Researcher: The binder covers a largely helical surface, rich in acidic residues and bordered by lysine-bearing loops, on a DUF982 domain-containing protein from Phyllobacterium. It is an antibody Fv, numbered sequentially along each chain.

Target: MRDLPFPYVTIETEQLGGTRNISSVEEAADFLEMYWPIKKGEKFVEAKQACIEALEGKIMCTAARSAFIEAAKEADIYVAEKRL

Starting design: VH: QVQLVQSGAEVKKPGASVKVSCKASGYTSPLYIIHWVRQAPGQGLEWMGTILPLRGPTNYAQKFQGRVSMTRDTSTSTVYMELSSLRYEDTAVYYCARQDSFIYDGGKLILKEAIAYWGQGTLVTVSS VL: QSVLTQPASVSGSPGQSITISCTGTSSDVEGIDYISWYQQHPGKAPKLMIYEVSNRPSGVSSRFSGSKSGNTASLTISGLQAEDEADYYCFSILSNSRYVFGGGTKLTVL

Modelled complex:
């Protein structure tokens, strides 16, 4: 696998009973682009930018993960994370 | 500049399939969405679906579920749209179109959510 | 599926201002914040004129502006010119992460 991996972050994908583990920058980026519930907000923008910077090799995968977690909390879809 | 170059016009019989290609060049951002949009003669624009070329997830308009398949080939920067079980009403110009999370504007990277780049269109004619 | 409703046609004289509306259903209100507008001349691919309601990309005339009120987004063209004669489409994301175009508006410059 050539993805940029990180310890998983669990988010809610459906209103009841649905969750998904996101474990790479590429998965986070896809989710932000295609499945994000509210495509606005400071943390949402920061997460998209961090994913791009990580894909370009400018920041660490874990920095993009941290930004993704904050965006998930902002969007009220954060559930849990695997401890570093 | 990003350019999207599509495959050439096609003539198909009812019941056949068509596969249209869309090759990207001049890339500036790793995060983008490819939309497929069609336009029947004299009609408006109709959204068919999206593909995210990075990992390949797709999302299709309900009207096309079961008949459309969107795929990608990352080695050639190409996405494909295949429409099966063609009918006369599928005669249309088919566009690929690119939505970036960021664009360059005045030499700076600016966050935006909009379709900025369109392919030239591919005419698909379904006739007997 | 939700519909973005546009008038079929609008017209104006050179130098005047015109407005094209794009109205969504109440279930699609979230999508109205993401409205973009596309201009299409005959035989050509669409061109982005306005994104995220009111932002104008580089290279698009300041005569084009966008706004919203309630469930309605509006494209306003001031100082109308002959080359503005085209079809105009609004476009947005829906609550199910699918996208939709409005039906299109033919602008005629008299």
């Amino acid at each position: 696998m050539r993805d940029l991996p990180f310890p998983y972050v669990t988010i809610e994908t459906e209103q009841l009973g649905g969750t998904r583990n996101i474990s790479s920058v590429e998965e986070a980026a896809d989710f932000l682009e295609m499945y994000w519930p509210i495509k606005k907000g400071e943390k949402f923008v920061e997460a998209k930018q961090a994913c791009i910077e990580a894909l370009e090799g400018k920041i660490m995968c874990t920095a993009a993960r941290s930004a993704f977690i904050e965006a998930a909390k902002e969007a009220d879809i954060y559930v849990a994370e695997k401890r570093l | 500049q990003v350019q999207l170059v599509q495959s050439g016009a096609e003539v198909k019989k009812p019941g056949a399939s068509v596969k249209v290609s869309c090759k990207a060049s001049g890339y500036t951002s790793p995060l983008y969405i490819i939309h497929w949009v069609r336009q029947a003669p004299g009609q408006g624009l109709e959204w068919m679906g999206t593909i995210l070329p990075l990992r390949g997830p797709t999302n299709y308009a309900q009207k096309f579920q079961g008949r459309v398949s969107m795929t990608r080939d990352t080695s050639t920067s190409t996405v494909y749209m295949e429409l099966s079980s063609l009918r006369y009403e599928d005669t249309a110009v088919y566009y690929c179109a690119r939505q970036d999370s960021f664009i360059y504007d005045g030499g700076k990277l600016i966050l935006k959510e909009a379709i900025a780049y369109w392919g030239q269109g591919t005419l698909v004619t379904v006739s007997s | 599926q939700s519909v973005l409703t546009q008038p079929a046609s609008v017209s104006g004289s050179p130098g005047q201002s015109i407005t094209i509306s794009c109205t969504g259903t109440s279930s699609d209100v979230e999508g109205i914040d993401y409205i973009s507008w596309y201009q299409q001349h005959p035989g050509k691919a669409p061109k982005l004129m306005i994104y995220e309601v009111s932002n104008r990309p580089s290279g698009v005339s300041s005569r084009f502006s966008g706004s919203k009120s309630g469930n309605t987004a509006s494209l306003t063209i001031s100082g109308l010119q002959a080359e503005d004669e085209a079809d105009y489409y609004c476009f947005s994301i829906l609550s199910n992460s699918r996208y939709v175009f409005g039906g299109g508006t033919k602008l005629t410059v008299l």

Modeller: Every structure and binding effect we discuss is computed, not measured.

Researcher: Heavy-chain L52, in CDR-H2, rests against target D30, E33 and M34. Does L52F leave binding better or worse?

Modeller: Worse, by prediction. The variant has no reliable pose, so contacts cannot explain why.

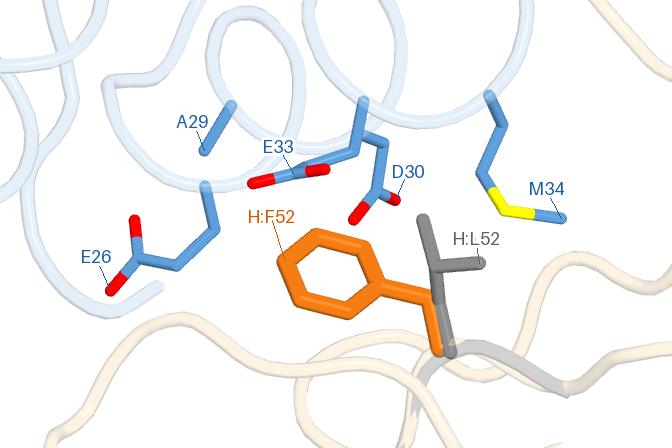
Heavy-chain L52F near target E26, A29, D30, E33 and M34, with the old side chain gray, the new orange and the target blue. In every panel, a dashed line is a polar contact in that particular model; a bond that most other predictions lack is treated as absent in the text.

Researcher: Heavy-chain S101, in CDR-H3, hydrogen-bonds to target E33. What happens to binding with S101L?

Modeller: It likely stays put. Leucine loses the bond and only grazes target E33. Packing is gained and lost elsewhere, and the changes may balance.

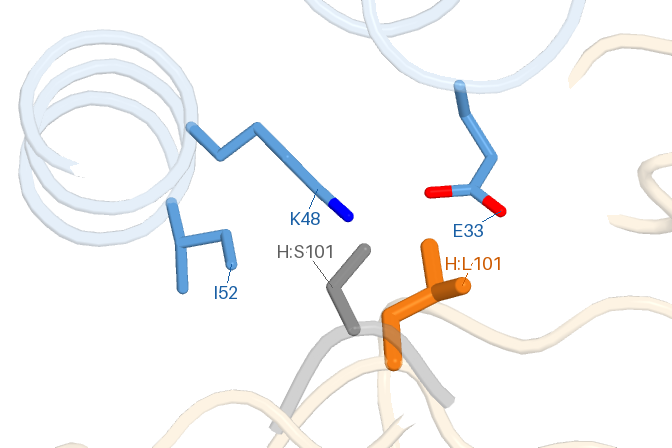
Heavy-chain S101L with target E33, K48 and I52.

Researcher: Light-chain Y34, in CDR-L1, hydrogen-bonds to the backbone of target K39. Should we expect Y34W to improve the binder?

Modeller: No, expect no meaningful change. Tryptophan, also an aromatic hydrogen-bond donor, keeps that bond.

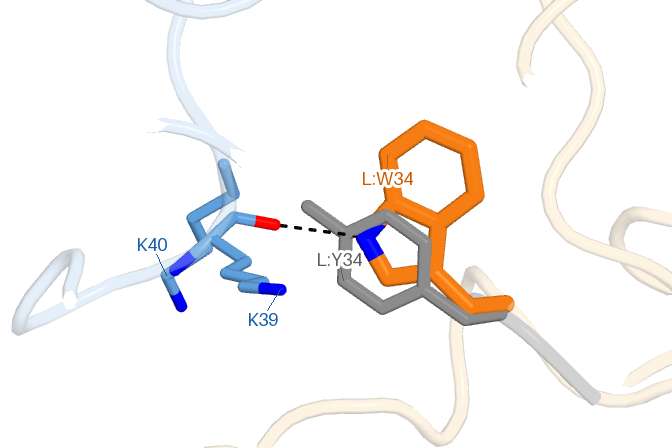
Light-chain Y34W with target K39 and K40, the old binder overlaid on the new pose.

Researcher: Heavy-chain I33, in CDR-H1, lies against target E33. Any binding benefit from I33L?

Modeller: Yes, a large predicted benefit, and this becomes the working design. Leucine only brushes target E33 and M34, but heavy-chain R55 gains a salt bridge to target D30, while heavy-chain L54 and L109 reach target L55 and Q49, respectively. Moving the side chain's branch away from the backbone may let the surrounding loops settle better.

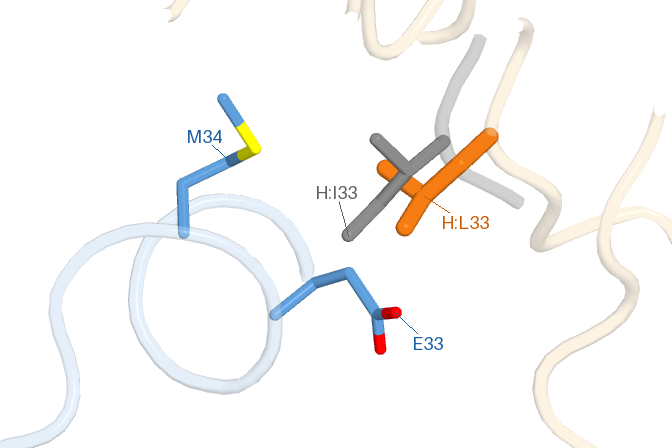
Heavy-chain I33L with target E33 and M34.

Researcher: Heavy-chain P57, in CDR-H2, now contacts target D30, M34 and Y35. Does P57F improve binding?

Modeller: No, predicted binding is far worse. Phenylalanine keeps only the target D30 contact, suggesting that its ring is too bulky to nestle beside target M34 and Y35.

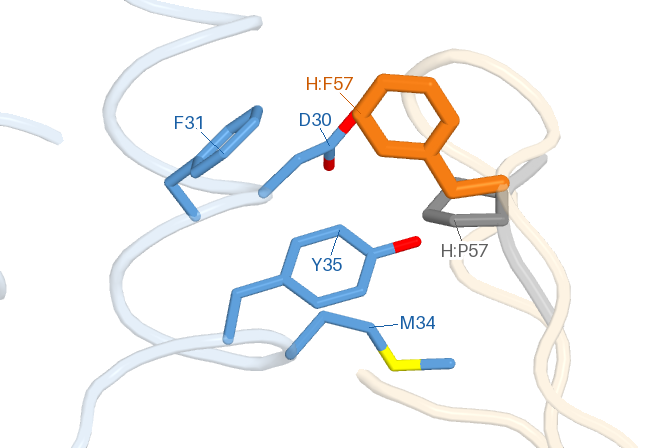
Heavy-chain P57F with target D30, F31, M34 and Y35.

Researcher: Heavy-chain L33 skims target E33 and M34. Heavy-chain Y104, in CDR-H3, hydrogen-bonds to target E56 and K58 and leans on the former. Does L33F+Y104H make a weaker binder?

Modeller: Yes, it is predicted to be weaker. Phenylalanine meets target E33 and M34 more fully, but histidine retains only the bond to target E56. Heavy-chain L109 gains target I52, while heavy-chain L54 loses target L55. Histidine's shorter reach or phenylalanine's bulk could be responsible.

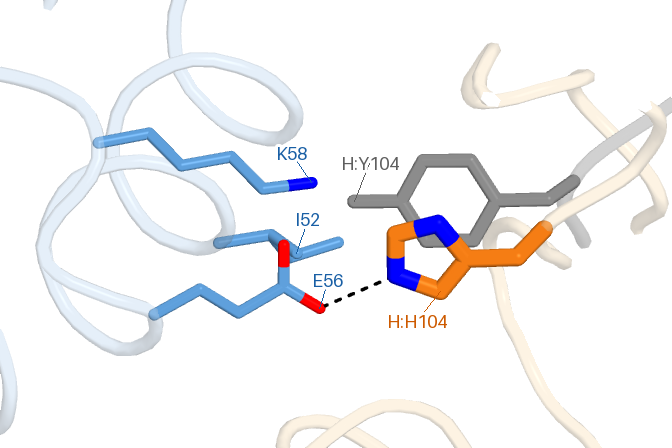
Heavy-chain Y104H with target I52, E56 and K58.

Researcher: Heavy-chain N59, in CDR-H2, sits against target M34. Tell me whether N59D binds better or worse than the working design.

Modeller: Worse, as modelled. Aspartate hardly reaches target M34, and light-chain S97 loses its hydrogen bond to that residue's backbone. A negative charge probably suits this methionine and its acidic surroundings poorly.

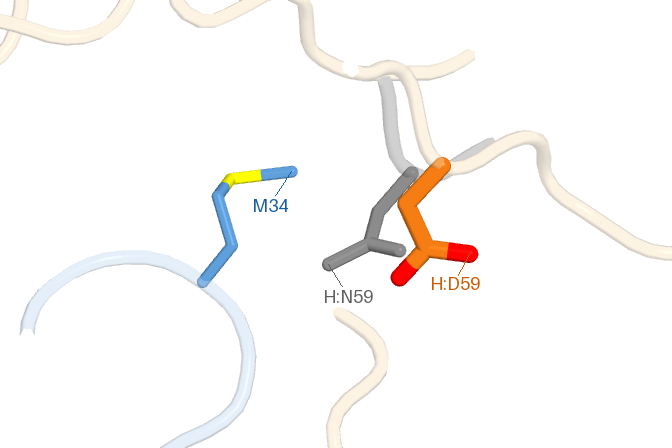
Heavy-chain N59D with target M34.

Researcher: With heavy-chain N59 against target M34, and heavy-chain Y104 bonded to target E56 and K58, what happens to binding in the N59W+Y104R trial?

Modeller: It likely goes down. Tryptophan contacts target M34 and Y35, and arginine forms salt bridges with target E53 and E56. However, arginine also approaches the positive target K58, and heavy-chain P30 loses target I52. Repulsion or disturbed packing may outweigh the gains, though neither mutation is isolated.

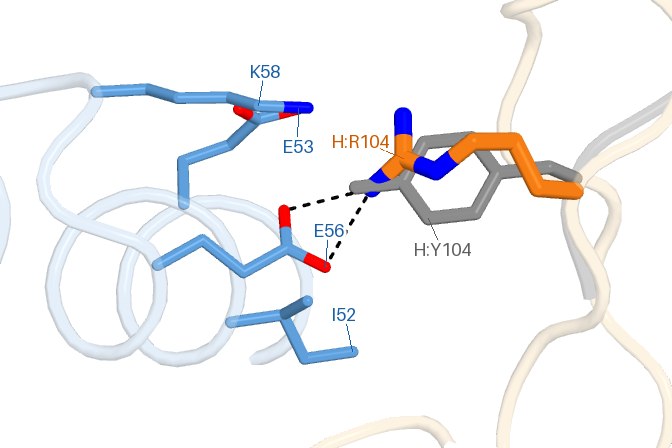
Heavy-chain Y104R with target I52, E53, E56 and K58.

Researcher: Heavy-chain E113, in CDR-H3, forms a salt bridge with target K48 but lies near the like-charged target E33. Light-chain S97, in CDR-L3, bonds to target M34's backbone. Should heavy-chain E113Q + light-chain S97E improve things?

Modeller: No, expect a decline. Glutamine merely grazes target K39, while the new glutamate hydrogen-bonds to target Q15 and pairs with target K39. Losing the original salt bridge and backbone bond may cost more than these contacts and the relieved repulsion return.

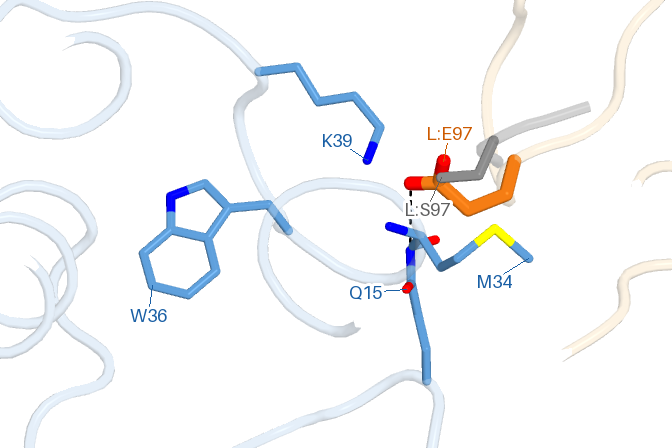
Light-chain S97E with target Q15, M34, W36 and K39.

Researcher: Light-chain Y34 still bonds to target K39's backbone. Any binding benefit from Y34F?

Modeller: No predicted benefit, and no harm. Without the hydroxyl, the bond disappears and the ring scarcely meets target K39, so that bond seems dispensable.

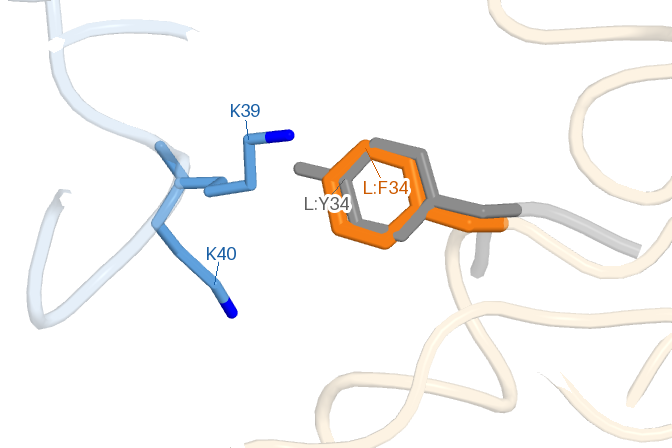
Light-chain Y34F with target K39 and K40.

Researcher: Heavy-chain L52 contacts target D30, E33 and M34, and light-chain S97 bonds to that methionine's backbone. Does heavy-chain L52H + light-chain S97D improve binding?

Modeller: No, computed binding is far worse. No dependable pose emerges, so there are no contacts to explain it, and either mutation could contribute.

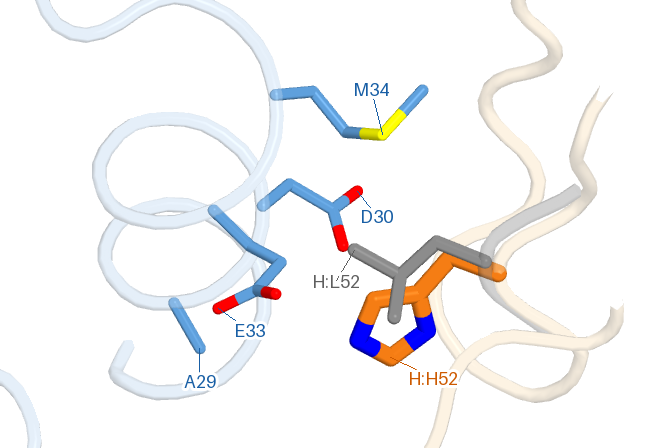
Heavy-chain L52H with target A29, D30, E33 and M34, the variant overlaid on the earlier design's pose.

Researcher: Heavy-chain P57 lies against target D30, M34 and Y35. Does P57T make a weaker binder?

Modeller: No, a stronger one by prediction, and it joins I33L in the working design. Threonine keeps those contacts and adds a hydrogen bond to target D30, although heavy-chain R55 loses its salt bridge there. A compact side chain with a hydroxyl seems to fit where phenylalanine does not.

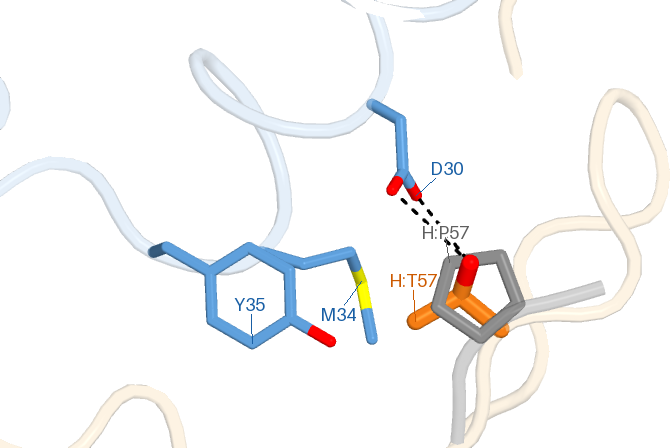
Heavy-chain P57T with target D30, M34 and Y35.

Researcher: In CDR-H3, heavy-chain F102 covers target V45, K48 and I52, while heavy-chain K112 has no lasting target contact. Does F102T+K112A leave binding better or worse?

Modeller: Neither; predicted binding looks about equal. Threonine only skims target Q49 and I52, alanine makes no steady contact, and heavy-chain R55 nears the like-charged target R20. The contacts do not explain why this is tolerated.

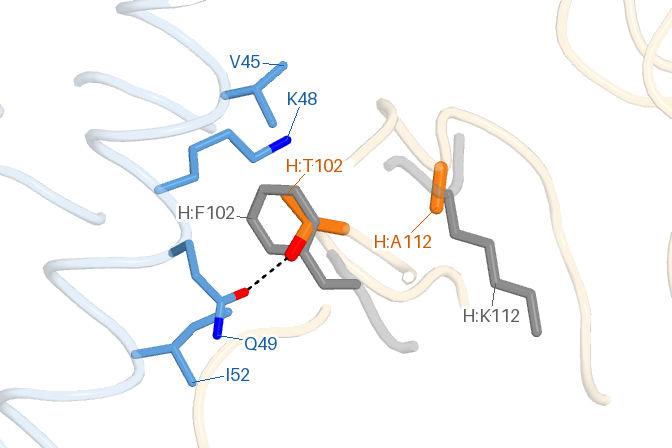
Heavy-chain F102T+K112A with target V45, K48, Q49 and I52.

Researcher: Heavy-chain T28, in CDR-H1, makes no persistent target contact. What happens to binding with T28N?

Modeller: It likely stays put. Asparagine also stays clear of the target, which probably explains the indifference.

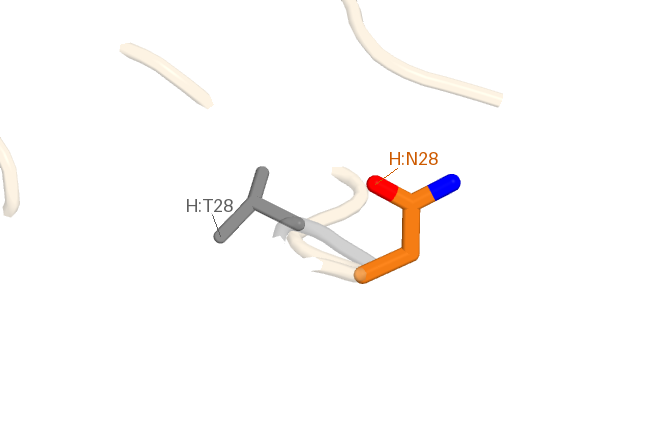
Heavy-chain T28N, with no target residue close enough to draw.

Researcher: Heavy-chain S29, in CDR-H1, brushes target I52, and heavy-chain L52 rests on target D30, E33 and M34. Should we expect S29T+L52F to improve the binder?

Modeller: Yes, improvement is expected, and both are kept. Threonine settles against target I52, plausibly through its extra methyl, and phenylalanine spans target A29, D30, E33 and M34. Heavy-chain L31 gains target K48, while heavy-chain L54 loses target L55. Since L52F alone sets the starting design back, the ring may need heavy-chain S29T, I33L or P57T to accommodate it. Neither new mutation can take sole credit.

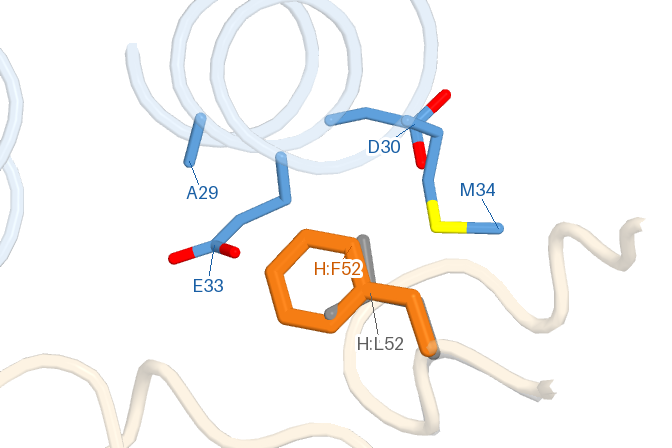
Heavy-chain L52F with target A29, D30, E33 and M34.

Researcher: Which design is best overall?

Modeller: Heavy-chain S29T+I33L+L52F+P57T, which has a confidently modelled interface and is predicted to bind far better than the start.

Final design: VH: QVQLVQSGAEVKKPGASVKVSCKASGYTTPLYLIHWVRQAPGQGLEWMGTIFPLRGTTNYAQKFQGRVSMTRDTSTSTVYMELSSLRYEDTAVYYCARQDSFIYDGGKLILKEAIAYWGQGTLVTVSS VL: QSVLTQPASVSGSPGQSITISCTGTSSDVEGIDYISWYQQHPGKAPKLMIYEVSNRPSGVSSRFSGSKSGNTASLTISGLQAEDEADYYCFSILSNSRYVFGGGTKLTVL

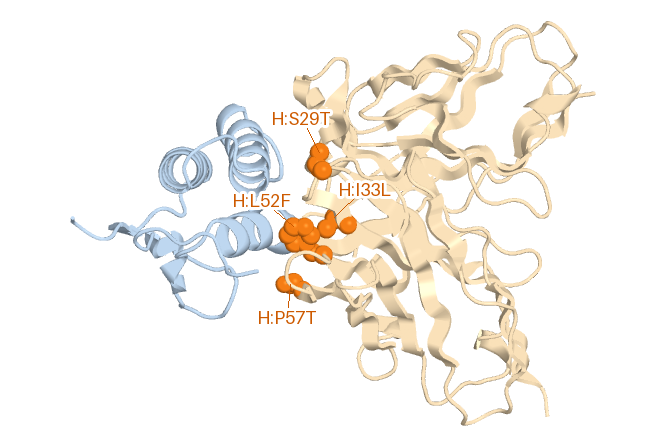
The final complex, with the target pale blue, the binder pale orange and the changed side chains as orange spheres.

Researcher: What does this target want from a binder?

Modeller: The predictions favor close packing along its helices, supported by polar partners for its charged residues. Heavy-chain T29, P30, L31, F102 and L109 gather around target I52, and heavy-chain F52 and T57 cover target D30 and M34. On the heavy chain, the preferences are leucine at 33, a compact hydrogen-bond donor at 57 and, in that setting, threonine at 29 together with phenylalanine at 52.

Around this core, heavy-chain R55 pairs with target D3 and E27, heavy-chain Y104 bonds to target E56 and K58, and heavy-chain E113 pairs with target K48. Light-chain position 34 accepts each aromatic tried, and heavy-chain positions 28 and 101 tolerate their replacements.

The predictions disfavor a bulky ring at heavy-chain 57 and aspartate at heavy-chain 59. Acids at light-chain 97 and replacements for heavy-chain Y104 or E113 also look risky, though that evidence comes only from paired mutations.